A phenylalanine near the N terminus of the target, an archaeal ArsR family transcriptional regulator, lay at the centre of the site covered by the starting nanobody. Every structure and binding outcome described here was computed, and none of the binders was made or measured in a laboratory.

Target sequence: MRDLVSTFGRSPRVLVLDFLLNNSTIDYCKSDIAARTGISRATLELFWNELIKTNIITRTRKIGRAEMYKLNKELPLVQKLMKLTNKKGDKK

Starting nanobody sequence: QVQLQESGGGLVQPGGSLRLSCAASGLTINYSLMSWYRQAPGKERELVATTNGSGSYTQYADSVKGRFTISRDNAKNTVSLQMNSLKPEDTAVYYCNLIKFTRYGLEEYWGQGTQVTVSS

Residues are numbered sequentially along each chain, without an antibody numbering scheme. The central phenylalanine, target F8, was surrounded by binder Y31 and L33 from CDR1 and I99 and F101 from CDR3. Binder F101 also reached target R13, V14 and L17, while binder I99 and L106 lay against target L77 and L81. Target L84 met binder L33, L47 and T50. Polar links supplemented this largely hydrophobic interface: binder S32 shared a backbone hydrogen bond with target T7, and binder E108 formed a salt bridge with target K80.

Trial 1 made the edit F101V in CDR3, and predicted binding was stronger than for the starting design. The valine touched the same target residues as the phenylalanine had, namely F8, R13, V14 and L17, and binder R103 gained a backbone hydrogen bond to target R13. A smaller hydrophobic side chain may have let the loop settle against the target while still covering this patch. The edit was carried forward.

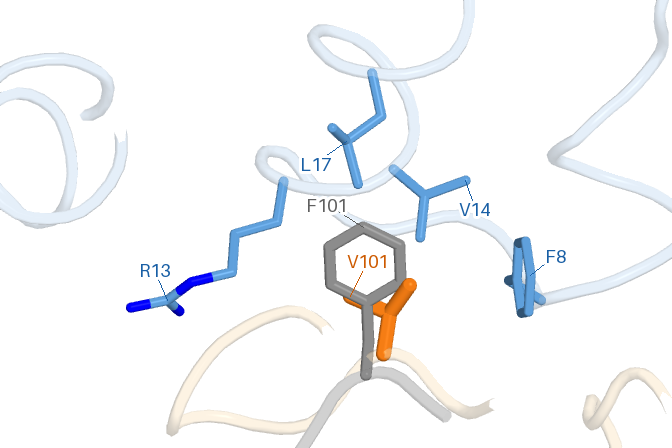
F101V beside target F8, R13, V14 and L17, with the old side chain in gray, the new one in orange and the target residues in blue. Each close-up shows one of several predicted models, with close polar atoms joined by dashes; some don't hold up in repeat predictions, and the text doesn't count them.

In trial 2, L33V in CDR1 left the modelled interaction about as strong as that of the best design so far. Valine kept the contacts with target F8 and L84 but no longer reached target T7, which also lost its contact with binder N52. The hydrophobic contacts that remained were apparently enough at this position. Leucine was retained.

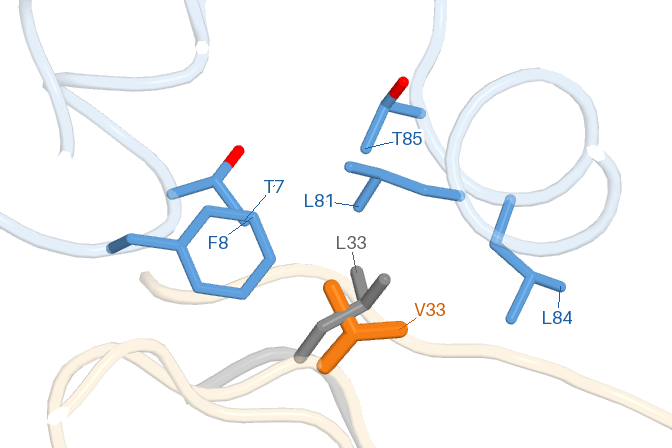
L33V with target T7, F8, L81, L84 and T85.

Trial 3 tested R103K in CDR3, with no appreciable change in predicted binding. Lysine preserved both the positive charge and the backbone hydrogen bond to target R13. A bond made through the main chain need not depend on a particular side chain, which probably made this conservative exchange easy to accommodate. The edit was not adopted.

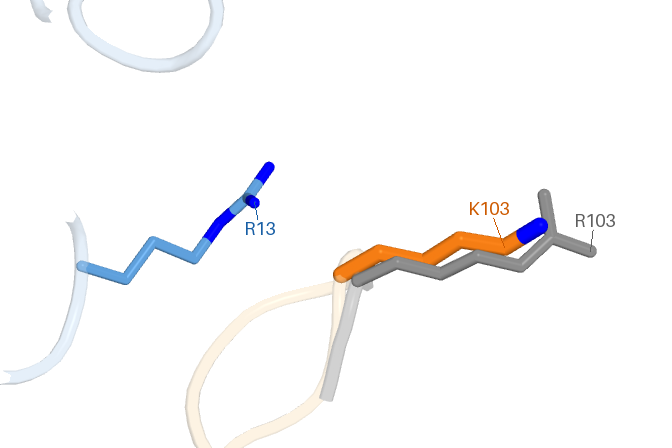
R103K next to target R13.

With R103W at the same position, trial 4 weakened the modelled interaction. The backbone hydrogen bond survived, and the tryptophan added packing against target R13, so the contacts alone did not explain the decline. Taken with the lysine result, it suggested that a flexible, positively charged side chain suited this position better than a bulky aromatic one. Arginine stayed.

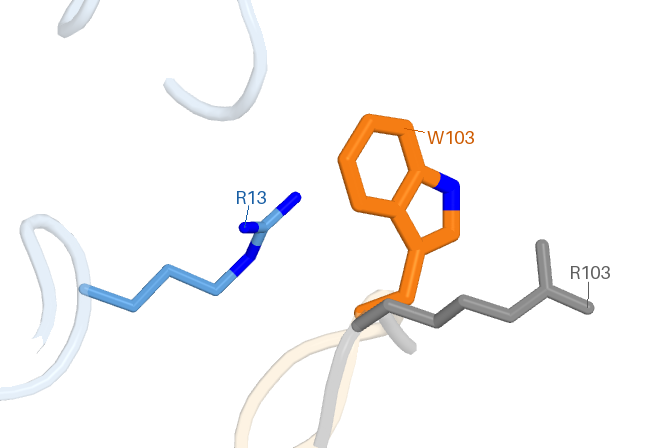
R103W next to target R13.

Trial 5 introduced N52D in CDR2, and the modelled interaction got stronger. Aspartate rested against target T7 just as asparagine had, and no new contact accounted for the gain. The two side chains are similar in size, so the added negative charge may have mattered near the target's lysine-rich C-terminal region, although this was only an inference. F101V/N52D became the best design so far.

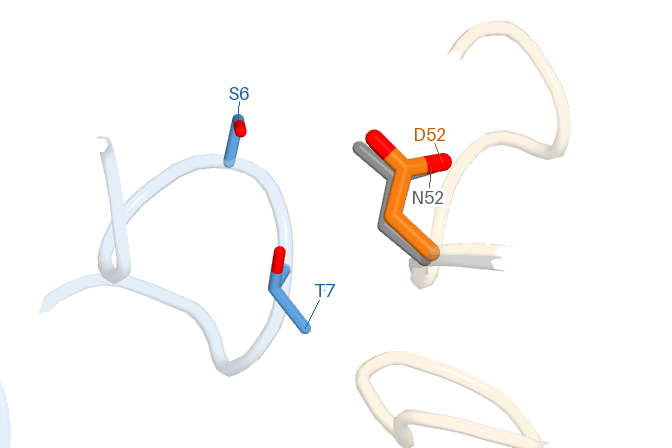
N52D alongside target S6 and T7.

Trial 6 placed E108W in CDR3, and predicted binding was far weaker. The glutamate had lain against target L77 and K80 and paired with the charge of that lysine. The variant could not be placed on the target with confidence, so its contacts were unknown. Tryptophan cannot form the salt bridge and is much larger, and either difference could have been responsible. Glutamate was kept.

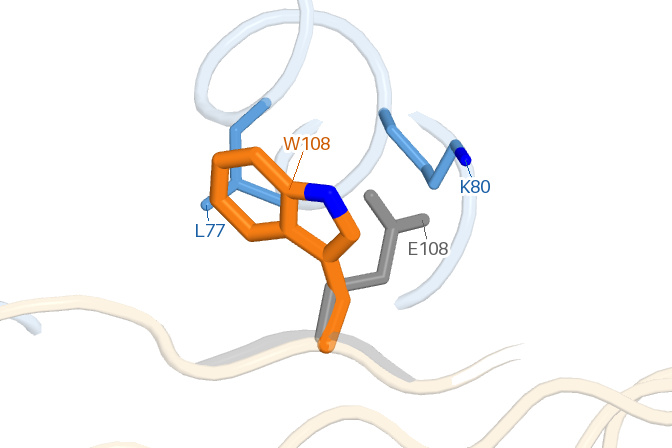
E108W laid onto the earlier design's pose, with target L77 and K80.

In trial 7, the CDR3 edit V101K made the modelled interaction much weaker. In the best design so far, the valine sat against target F8, R13 and V14, whereas the lysine met S11 and V14. Contacts also shifted well away from the edit. Binder L33 and L47 lost target L84, and binder Y57 lost target K87. Binder L33 and Y57 now touched target M1, and binder L106 reached target F8. A charged side chain was probably unsuited to this largely nonpolar patch and pushed the binder into a poorer arrangement. Valine remained in place.

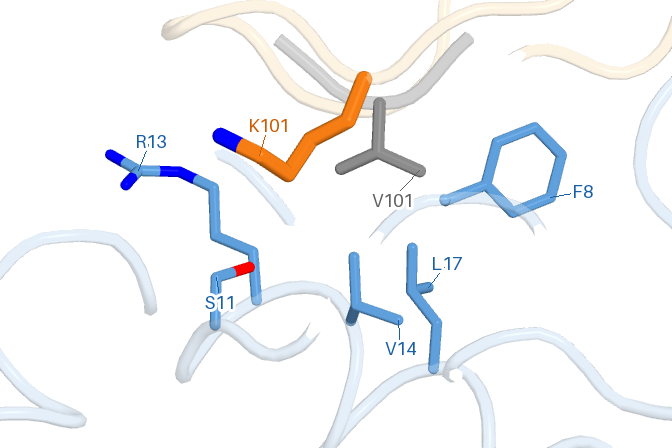
V101K among target F8, S11, R13, V14 and L17.

Trial 8 tried G105R in CDR3, which gave weaker predicted binding. The glycine had only grazed target R13 and E50, and the arginine did little more, brushing those residues and T54 without forming a salt bridge to E50. Binder Y104 gained a backbone hydrogen bond to target R13, while the bond between binder S32 and target T7 disappeared. The long, charged side chain seemed to offer too little packing to repay the cost of accommodating it, and the edit was dropped.

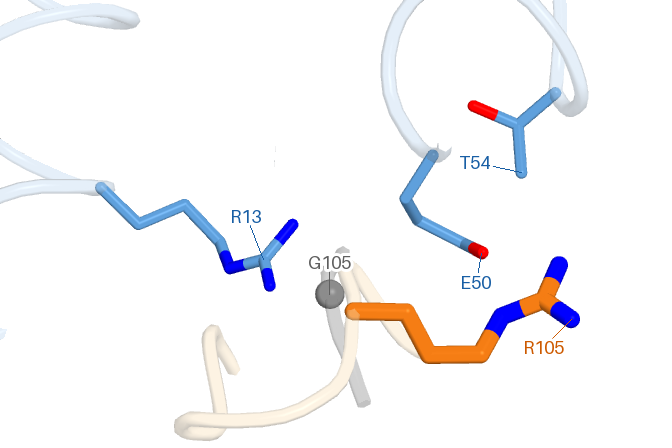
G105R with target R13, E50 and T54.

G53S in CDR2, the edit in trial 9, left predicted binding essentially unchanged. Glycine had made only glancing contact with target S6 and T7, and serine sat more fully against T7. This small addition at a polar part of the site appeared to be worth little, and the best design so far remained F101V/N52D.

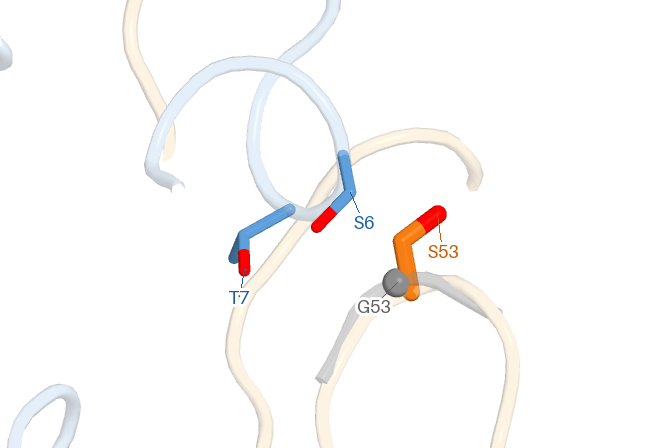
G53S near target S6 and T7.

Trial 10 made the CDR3 edit G105L, and predicted binding became stronger. Where glycine had scarcely reached the target, leucine packed against target R13, E50, L51 and I56, and the neighbouring binder L106 gained a contact with target L17. Leucine plausibly suited the nonpolar surface formed by L51, I56 and the aliphatic parts of the charged residues beside them. The backbone bond between binder S32 and target T7 was lost, as it had been with arginine, which indicated that this bond was dispensable. The edit was kept, giving F101V/N52D/G105L.

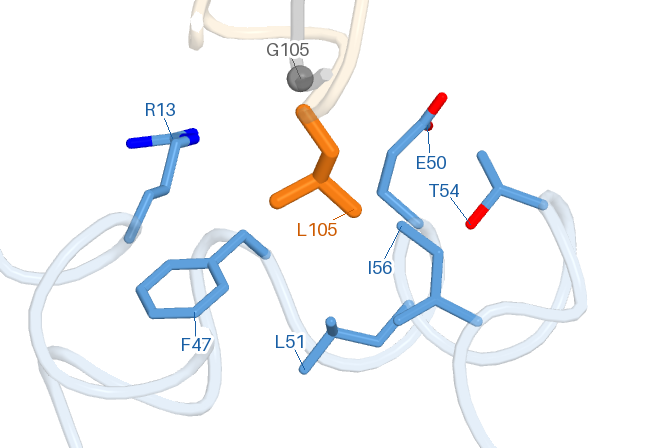
G105L among target R13, F47, E50, L51, T54 and I56.

Trial 11 reversed a charge in CDR2 with D52R, and the strength of the modelled interaction stayed about the same. In the best design so far, the aspartate touched target T7 and by this stage also formed a salt bridge with target K87. Arginine kept T7 and reached target T85 but gave up the salt bridge. Binder Y57 lost its contacts with target N86 and K87, and binder E108 lost its packing against target K80. The new contact may have offset these losses, although the contacts did not clearly explain the even result. A negative charge was evidently not required at position 52 in this design. Aspartate was retained.

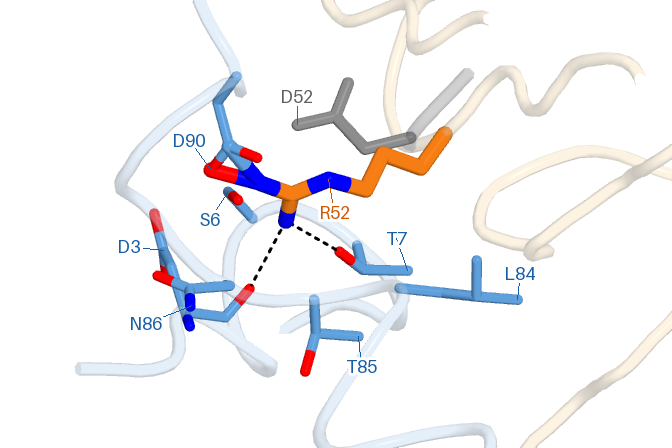
D52R with nearby target residues, including T7, L84, T85 and N86.

In trial 12, G53S was applied to the design that now carried G105L, and predicted binding again held steady. As before, serine turned a marginal approach to target S6 and T7 into packing against T7. The same result in both backgrounds suggested that this contact contributed little, and glycine was left in place.

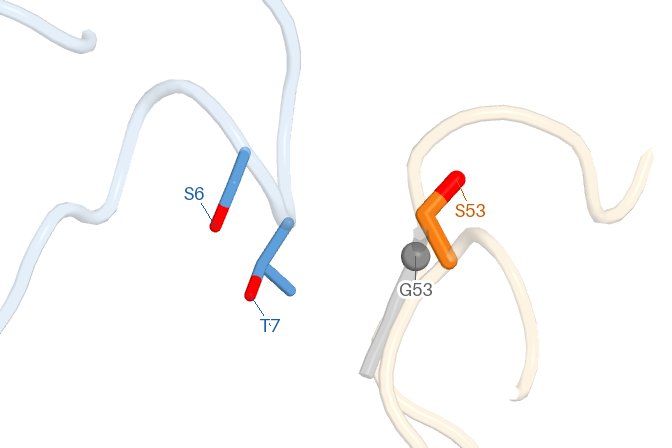
G53S shown with target S6 and T7.

Trial 13 tested L105Y in CDR3, and the modelled interaction got weaker. Tyrosine kept the contacts with target R13, L51 and I56, lost E50, reached L17 and F47, and formed a hydrogen bond to the backbone of R13. Elsewhere, binder V101 came away from target L17, and binder E108 no longer packed against target K80. The large, rigid ring may have made its own contacts at the expense of the fit of the surrounding loop. The edit was not carried forward.

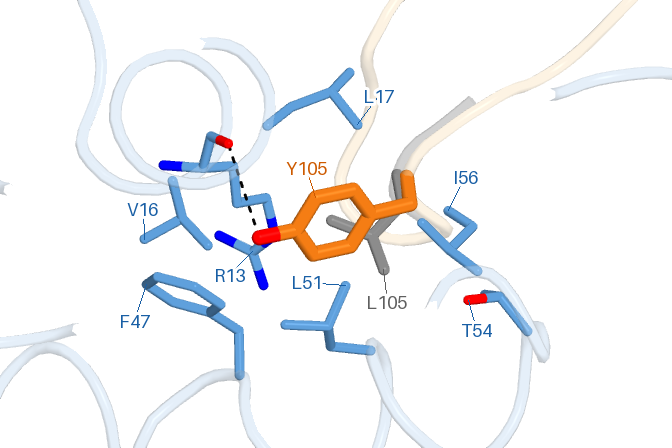
L105Y among target R13, V16, L17, F47, L51, T54 and I56.

With L105I in trial 14, predicted binding was comparable to that of the best design so far. Isoleucine held all of leucine's contacts, with target R13, E50, L51 and I56, and added L17 and F47. The wider reach brought no clear benefit, so leucine stayed. Across the variants at position 105, a medium-sized aliphatic side chain appeared to fit best, offering more packing than glycine without the charge of arginine or the bulk of tyrosine.

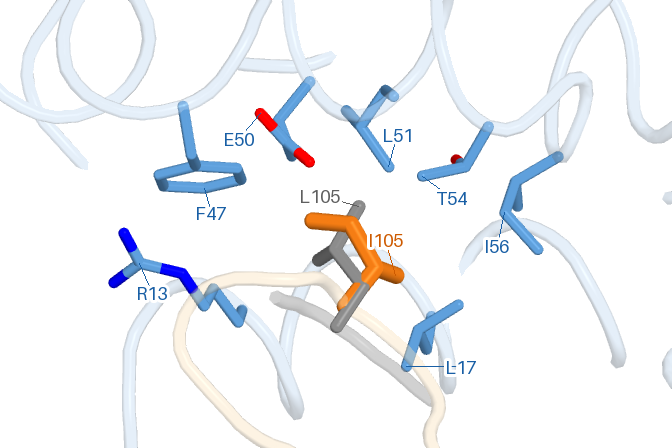
L105I among target R13, L17, F47, E50, L51, T54 and I56.

Trial 15 introduced L33N in CDR1, and the modelled interaction became far weaker. Leucine had spanned target T7, F8 and L84, linking the N-terminal and C-terminal parts of the site. No reliable pose emerged for the variant. Asparagine is close to leucine in size, so the likely problem was its polar amide, which is costly to bury against phenylalanine and leucine side chains that offer no hydrogen-bonding partner. The edit was discarded.

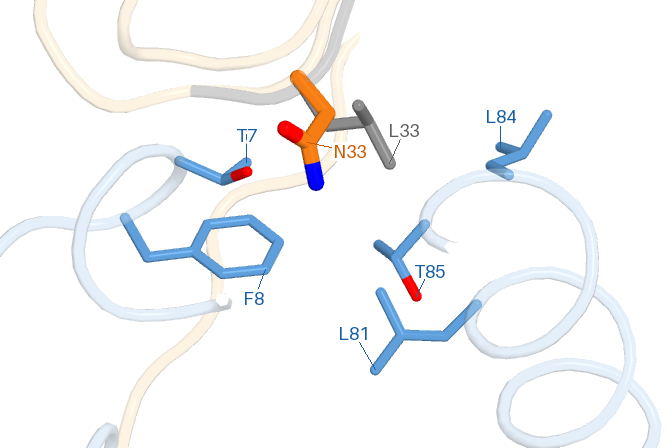
L33N superimposed on the earlier design's pose, with target T7, F8, L81, L84 and T85.

In trial 16, L33T at the same position also gave much weaker predicted binding. The placement of this variant was too uncertain to show what became of leucine's contacts with target T7, F8 and L84. The comparison with valine, which had been tolerated in an earlier background, was nevertheless informative. Threonine has nearly the same shape as valine but carries a hydroxyl in place of a methyl group, so polarity was a more probable cause than reduced size. Position 33 remained leucine.

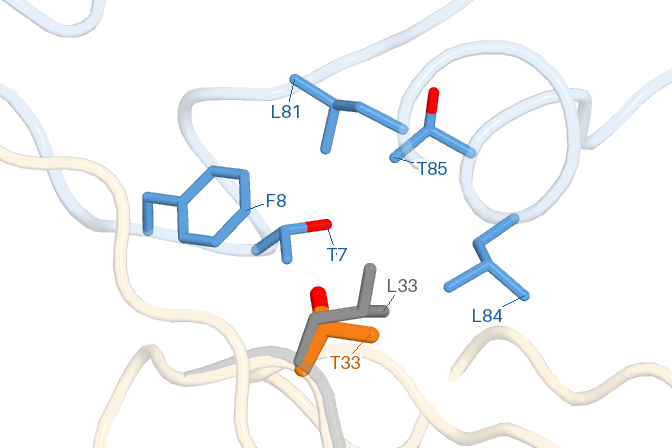
L33T superimposed on the earlier design's pose, with target T7, F8, L81, L84 and T85.

Trial 17 made the CDR2 edit Y57S, with little effect on the strength of the modelled interaction. The tyrosine had formed a hydrogen bond to the backbone of target N86 and lain along target K87, whereas serine only skimmed K87. These contacts with the polar C-terminal end of the target seemed to add little, perhaps because water could readily replace them. The edit was not adopted.

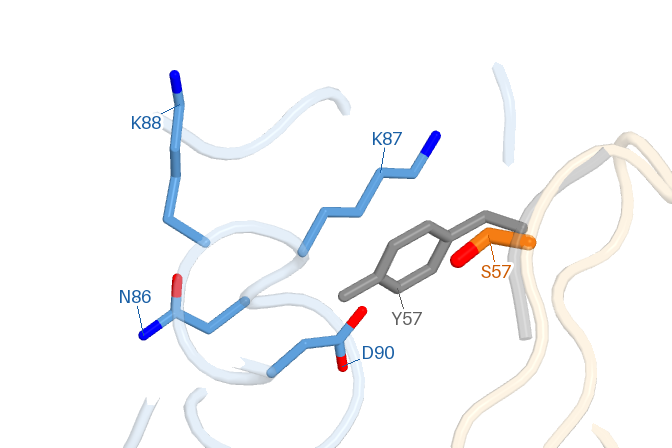
Y57S beside target N86, K87, K88 and D90.

The best design overall was F101V/N52D/G105L. Its predicted binding was far stronger than that of the starting nanobody, and its interface was modelled with confidence.

Final nanobody sequence: QVQLQESGGGLVQPGGSLRLSCAASGLTINYSLMSWYRQAPGKERELVATTDGSGSYTQYADSVKGRFTISRDNAKNTVSLQMNSLKPEDTAVYYCNLIKVTRYLLEEYWGQGTQVTVSS

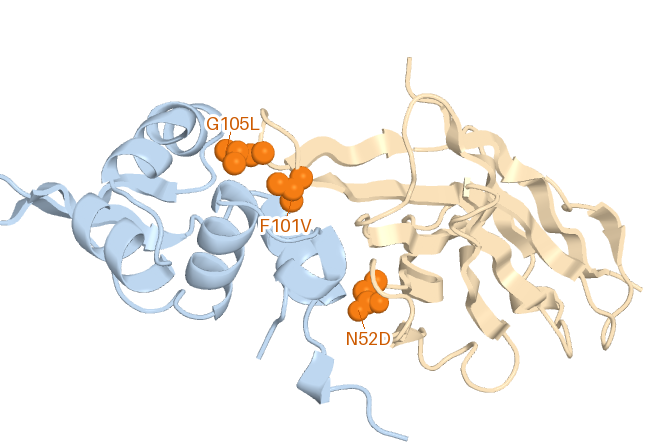
The whole final complex, with the target in pale blue, the binder in pale orange and the side chains changed by F101V/N52D/G105L as orange spheres.

Taken together, the predictions favored a binder that covered target F8 and the nearby hydrophobic surface with compact aliphatic side chains. At binder position 33, facing target F8 and L84, this meant leucine or valine. At position 101, facing target F8, V14 and L17, it meant valine, and at position 105, facing target L51 and I56, leucine or isoleucine. Binder Y31, I99 and L106 completed this surface in the models, although they were never varied. Around it, the predictions favored glutamate at 108 opposite target K80, arginine or lysine at 103, and aspartate over asparagine at 52, where arginine did about as well as aspartate. Positions 53 and 57 both accepted serine. The changes to avoid were polar or charged side chains in the hydrophobic positions (asparagine or threonine at 33, lysine at 101 and arginine at 105) and large aromatic rings at 101, 103, 105 or 108, which gave weaker predicted binding even where they added contacts.